The target is a HEAT repeat domain-containing protein from a Deltaproteobacteria bacterium; HEAT repeats are pairs of helices stacked side by side into an elongated scaffold.

Target sequence: MAEKAKQELGEKLDIRREALIRLLKDPNEEVRQMAASALERLDGMNNLPKIMERYKNGDKQTRLKAIYALGKLGGEEVLPVLIHALENQEEDIRASAIRVLGELKEPSTLPALILRLNDPSITIQTMVAEALGNFRHPNLAGHLIPLLKRGNKYLLIAVLESLGKLNAVSALEEIIKLLEHSEPEVRKTAAKVLGQLQTRE

The starting design was a minibinder of 79 residues.

Starting binder sequence: MSRRERLREALRRLGRAFLEAGPDPEKFERVSEAYREFVRELGGQPRYWKQLEKLAEAHLLDGDLEKFRRILRRLLDAI

Predicted complex (target, then binder):
Amino acid sequence: MAEKAKQELGEKLDIRREALIRLLKDPNEEVRQMAASALERLDGMNNLPKIMERYKNGDKQTRLKAIYALGKLGGEEVLPVLIHALENQEEDIRASAIRVLGELKEPSTLPALILRLNDPSITIQTMVAEALGNFRHPNLAGHLIPLLKRGNKYLLIAVLESLGKLNAVSALEEIIKLLEHSEPEVRKTAAKVLGQLQTRE
Amino acid sequence: MSRRERLREALRRLGRAFLEAGPDPEKFERVSEAYREFVRELGGQPRYWKQLEKLAEAHLLDGDLEKFRRILRRLLDAI
């Protein structure tokens, strides 16, 4: 069943590819450019089953490369696989998925990313905090502010920097408290972020 | 229960979890659990991902619960 469905998809992509290739010779430049863009996407879609197989059945290095390839392919088709990778038992796999999802910045994946703020690994929590900062939406600050109480220096610095990226004015009082933190790097980062926050748009 | 019915029920749970959490991040774990269940039931179908994007935007980015409720109802009707 799954193998037959993959073959039928490949045949339909071949028909579309042949039609689009003819448009590469269209007299209009915009038509040629759109045909080239469509062909690039069809090539990625044609490779999706192979990339998914490598993710599911490859060794760790192969699976990591597959996650990166899914990120480069993009589109809604890769999101379920990347979200599934966030639950992988291997920390390196979860980390790779977070990195890719943070670059894709698809709002539909936010609930899955936010769940990883409670990951047992401090490294993963730190990476998710960084990824949420990359979304650059101030309303995400509410999910990051509670992490300021978790005590790990590297997590605190990542959260502070992400609050800066989010222009999280709502975090002002909590960031001010960190100016009294025992670690100099935390105090330095808190001061930097406070200087960056803009109360006027 | 059919796959479509399971998907609709999973969406109802997700919508309820979002509304019960409101702006409170401490209550968000339930949202994330319902989201995981909904994505599992969705099974890689791309046609609802755009609407899921709009739901997440309305709640998590815009903080606009009235917009969230309208989008949720529309998606429930589409399923």

It sat on the target mainly through its second and third helices. On helix 2, the binder's Phe28 lay against the target's Pro111, Ile114 and His143, Ser32 hydrogen-bonded to the backbone of Pro111, Tyr35 reached Ile83, Ser108 and Ala112, and Arg36 formed a salt bridge with Glu87. On helix 3, Trp49 covered Leu79, Pro80 and Ile83, while Leu60 and Leu61 filled a greasy stretch around Pro111 and Leu110. Pro25, in the loop before helix 2, touched Gly142 and His143. No one has made or tested any of these binders: the structures and the effects on binding are all computed. Each mutant was built from the best design so far, which was replaced only when a mutant was predicted to bind better.

The first mutation was Pro25 to Ser, in the loop before helix 2. This mutant was expected to be a much weaker binder, so the starting design was kept. Pro25 had rested on the target's Gly142 and His143, and the model gave no reliable placement for the serine. Serine is smaller and more polar, which probably made it a poor substitute beside His143.

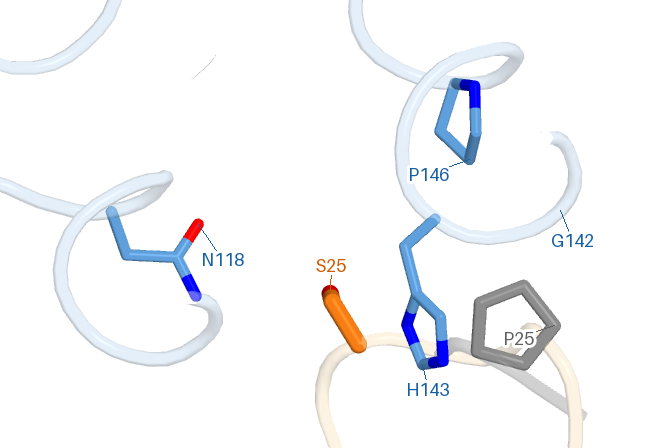
Pro25 to Ser, with the old side chain in gray, the new one in orange and the target's Asn118, Gly142, His143 and Pro146 in blue. Each close-up shows one of several predicted models, with close polar atoms joined by dashes; the text counts only contacts that most of the models share.

Next came Arg36 to Glu on helix 2, and the mutant was expected to be a weaker binder. The arginine had paired with the target's Glu87 in a salt bridge. A glutamate there puts a negative charge where a positive one had met a negative one, and repulsion is the likely reason for the loss. The starting design remained the best so far.

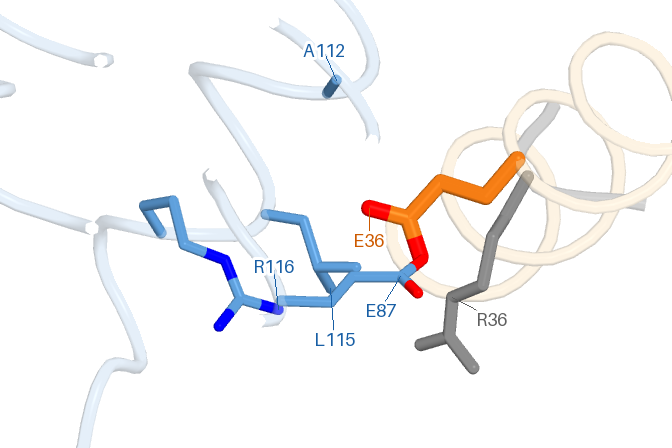
Arg36 to Glu, shown with the target's Glu87, Ala112, Leu115 and Arg116.

Glu29 to Arg, also on helix 2, was likewise expected to be a weaker binder and was not carried forward. Glu29 had made no steady contact with the target, and the arginine's position could not be modelled with confidence. The contacts therefore do not explain this result.

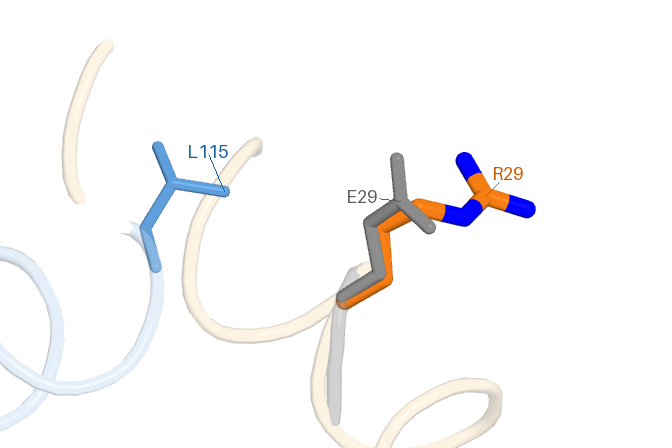
Glu29 to Arg, shown with the target's Leu115.

The mutation Phe28 to Leu followed, on the same helix, and this mutant was expected to be a much stronger binder; it became the best design so far. Phe28 had covered Pro111, Ile114 and His143, whereas Leu28 only grazed Asn118 and His143. The gain must therefore lie elsewhere. The whole binder shifted: Glu26 now met Pro146, Val31 met Leu115, and the Ser32 side chain hydrogen-bonded to the backbone of Leu115 instead of Pro111. Perhaps the smaller leucine allowed this new seating, though contacts alone cannot prove it.

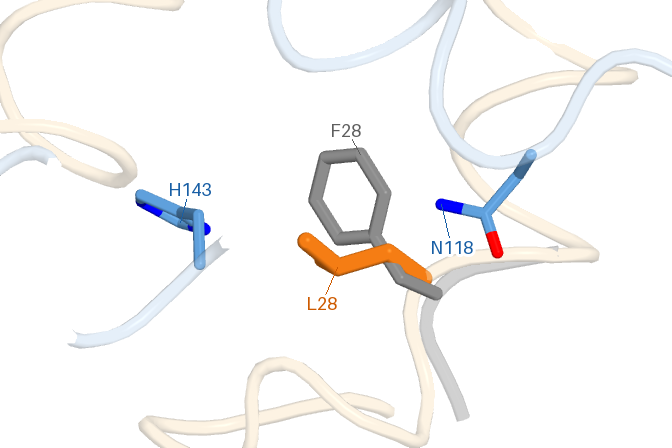
Phe28 to Leu, shown with the target's Asn118 and His143.

On this new background, Tyr35 was changed to Gln. The mutant was expected to be a much weaker binder, and Tyr35 stayed. After the shift, the tyrosine lay against the target's Glu87, Ala112 and Leu115. Glutamine lacks the aromatic ring, so it probably covered Ala112 and Leu115 less well, and its own placement was uncertain.

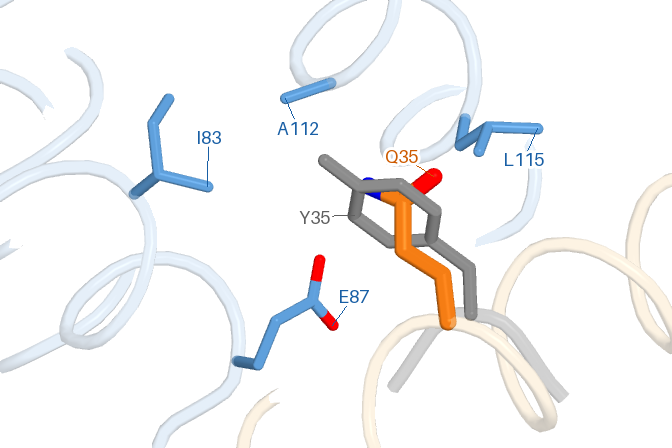
Tyr35 to Gln, shown with the target's Ile83, Glu87, Ala112 and Leu115.

Ser32 to Ile, one helical turn before Tyr35, also gave a mutant expected to be a much weaker binder, so the serine was retained. Its side chain had hydrogen-bonded to Arg116 and to the backbone of Leu115. Isoleucine touched Leu115 and Asn118 but cannot form hydrogen bonds through its side chain, and Val31 lost its hold on Leu115. Greasy contact apparently did not repay the lost polar ones.

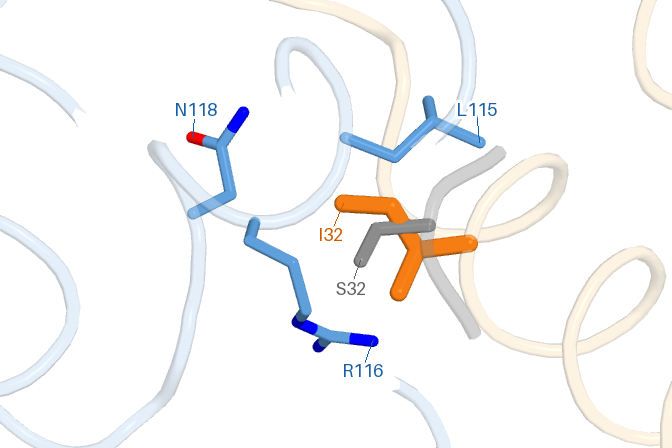
Ser32 to Ile, shown with the target's Leu115, Arg116 and Asn118.

Attention moved to helix 3 with Glu53 to Tyr, a mutant expected to be a much weaker binder and therefore set aside. Glu53 had made only light contact with the target's Ser108 and Pro111. Tyrosine is far bulkier, and may simply have been too large for this spot; the model could not place it reliably.

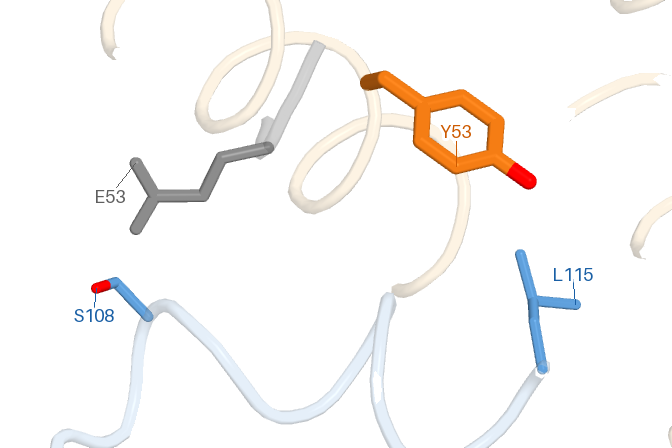
Glu53 to Tyr, shown with the target's Ser108 and Leu115.

Trp49 to His, near the start of helix 3, was expected to be a stronger binder, a plain gain though not a large one, and it became the best design so far. Trp49 had lain on Pro80 and Ile83; His49 kept both and added Leu79. Val39 also reached Ile83, while Tyr35 let go of Glu87. The smaller aromatic ring may suit this patch better than the bulky indole.

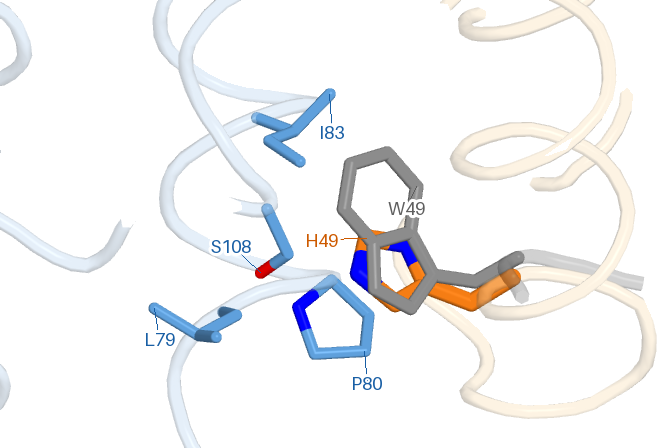
Trp49 to His, shown with the target's Leu79, Pro80, Ile83 and Ser108.

With both Leu28 and His49 in place, Leu28 was changed to Glu. This mutant was expected to be a much weaker binder, and Leu28 was kept. The leucine had made only slight contact with the target's Asn118 and His143, so little direct contact was at stake. A charged side chain is probably unwelcome here all the same, but its position was not modelled confidently.

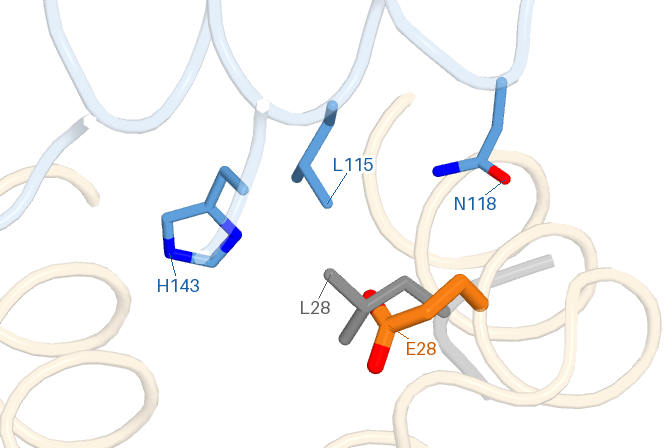
Leu28 to Glu, shown with the target's Leu115, Asn118 and His143.

Glu53 to Tyr was then tried again, now alongside His49. Once more the mutant was expected to be a much weaker binder, and Glu53 remained. In this background the glutamate lay against the target's Ser108, while the tyrosine again had no dependable position. Its bulk is still the simplest explanation, and swapping Trp49 for the smaller His49 had not made room for it.

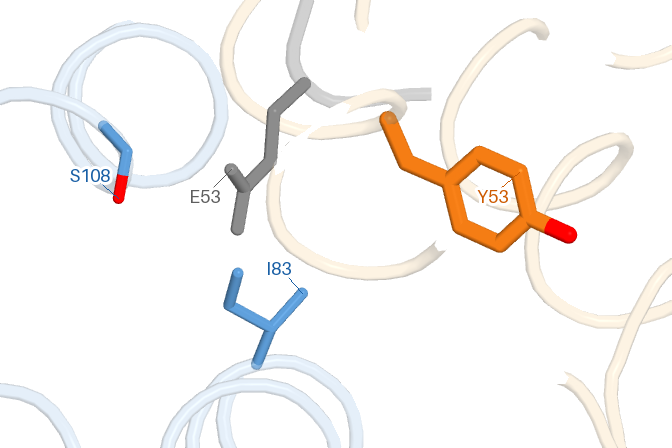
Glu53 to Tyr in the later background, shown with the target's Ile83 and Ser108.

Val31 to Ile, on helix 2, added a single carbon, yet the mutant was expected to be a much weaker binder and was dropped. Val31 had rested on the target's Leu115. Both side chains are greasy, so polarity cannot be the cause; the extra size may have been too much, but with no settled placement for the isoleucine this is tentative.

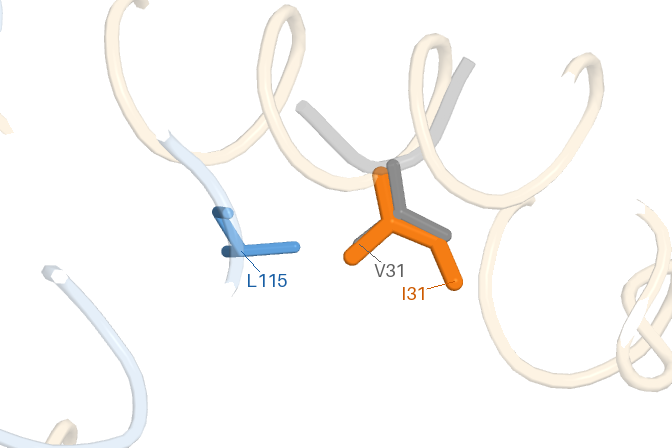
Val31 to Ile, shown with the target's Leu115.

Glu57 to Leu, on helix 3, was expected to be a weaker binder, so the best design so far did not change. The local contact actually improved: Glu57 had merely brushed the target's Pro111, and Leu57 lay firmly on it. Pro25 also gained Pro146, and Glu26 gained a salt bridge with Lys149. Against that, Leu61 lost Pro111. Leu57 may have displaced an established contact, but the tally does not clearly account for the result.

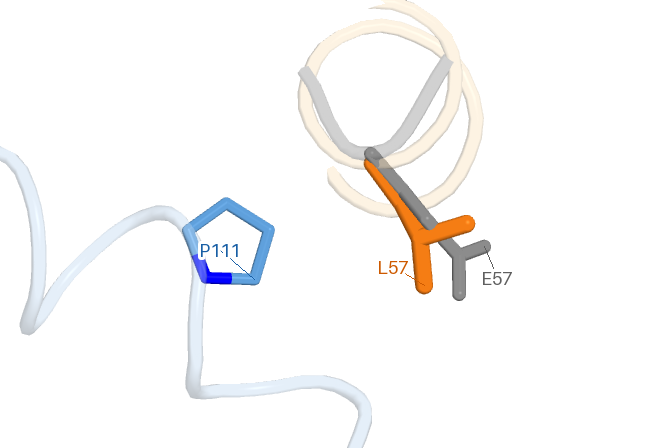
Glu57 to Leu, shown with the target's Pro111.

The mutation Arg40 to Gln, at the end of helix 2, gave a mutant expected to be a much weaker binder, and the arginine was kept. Arg40 had lain along the target's Glu87 and hydrogen-bonded to its backbone. Gln40 scarcely reached that residue. Tyr35 regained Glu87, but Val39 lost Ile83 and Leu61 lost Leu110. Glutamine is shorter and uncharged, which probably explains the weaker hold on an acidic residue.

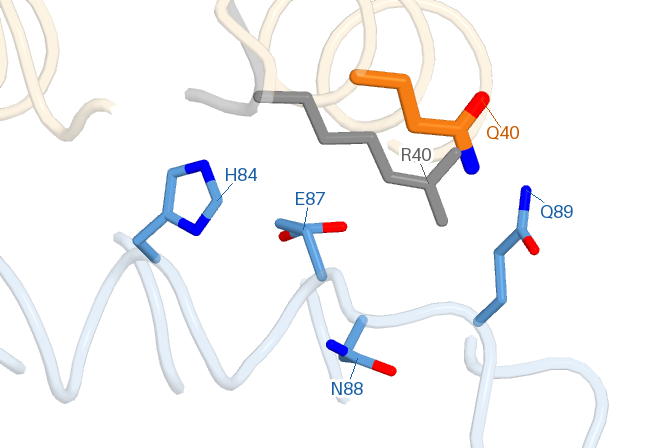
Arg40 to Gln, shown with the target's His84, Glu87, Asn88 and Gln89.

Gly44 to Asp, in the loop between helices 2 and 3, was expected to be a weaker binder and went no further. Gly44 had only skimmed Met52, Pro80, Val81 and His84. Asp44 lay on Met52 and formed a salt bridge with the target's Lys56, yet Val39 lost Ile83. A new charge pair was evidently not enough, and the contacts do not fully say why.

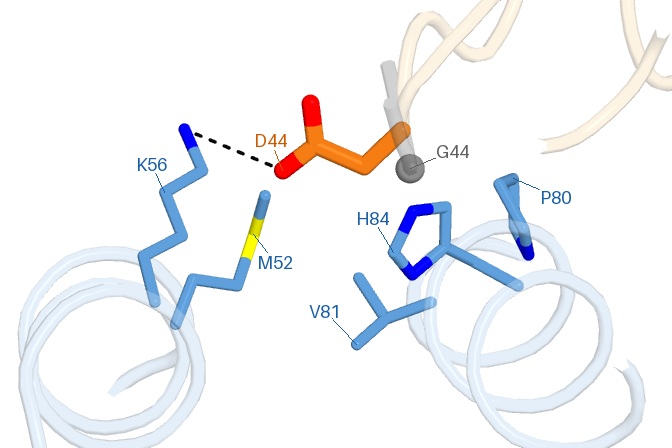
Gly44 to Asp, shown with the target's Met52, Lys56, Pro80, Val81 and His84.

Leu61 to Asn, on helix 3, was expected to be a much weaker binder, and Leu61 stayed. The leucine had been buried among Leu110, Pro111, Ile114 and His137, with its backbone hydrogen-bonded to Asn139. Asparagine is polar and probably suited that greasy pocket badly; the model found no reliable placement for it.

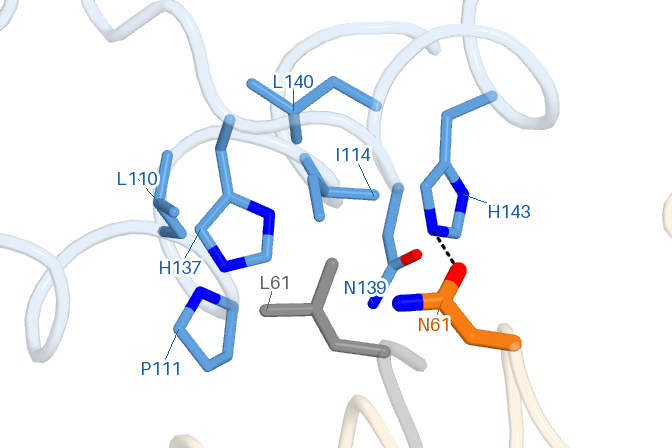
Leu61 to Asn, shown with the target's Leu110, Pro111, Ile114, His137, Asn139, Leu140 and His143.

The best design overall was therefore the starting binder with two mutations, Phe28 to Leu and Trp49 to His, and it was expected to be a much stronger binder than the start.

Final binder sequence: MSRRERLREALRRLGRAFLEAGPDPEKLERVSEAYREFVRELGGQPRYHKQLEKLAEAHLLDGDLEKFRRILRRLLDAI

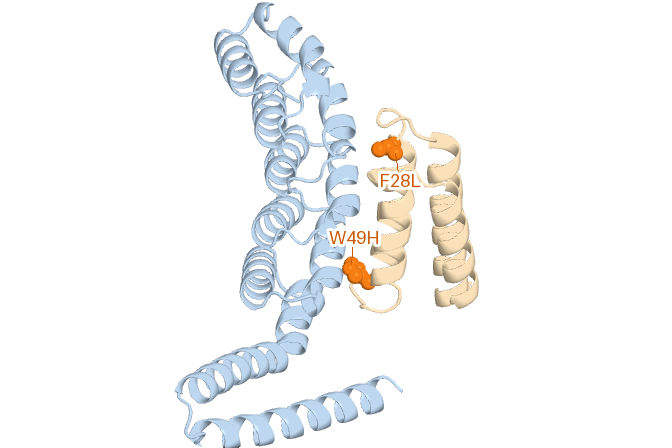
The whole final complex, with the target in pale blue, the binder in pale orange and the side chains that differ from the start as orange spheres.

For this target, the predictions favor a binder whose helix 2 and helix 3 share a greasy strip around Ile83, Leu110, Pro111, Ile114 and Leu115. Leucine at position 61 and tyrosine at 35 appear to anchor it, and polar replacements were disfavored at both. Position 31 favors valine, with even isoleucine predicted to be worse. Position 28 favors a leucine of modest size over phenylalanine or a charged glutamate, even though it touches little. Position 49 favors histidine over tryptophan against Leu79, Pro80 and Ile83.

Around that strip, polar chemistry matters. The target's Glu87 favors positive partners, Arg36 and Arg40, and a negative or neutral replacement was predicted to cost binding. Ser32 is best kept small and able to hydrogen-bond near Leu115 and Arg116. Pro25 is worth keeping beside His143, and glutamate at 53 is preferred to a bulky tyrosine, which did badly in two backgrounds. Glu29, Gly44 and Glu57 are also better left alone on present evidence, though the reasons are unclear. The last two carry a useful caution: an added contact or salt bridge does not ensure better predicted binding if neighboring contacts change as well.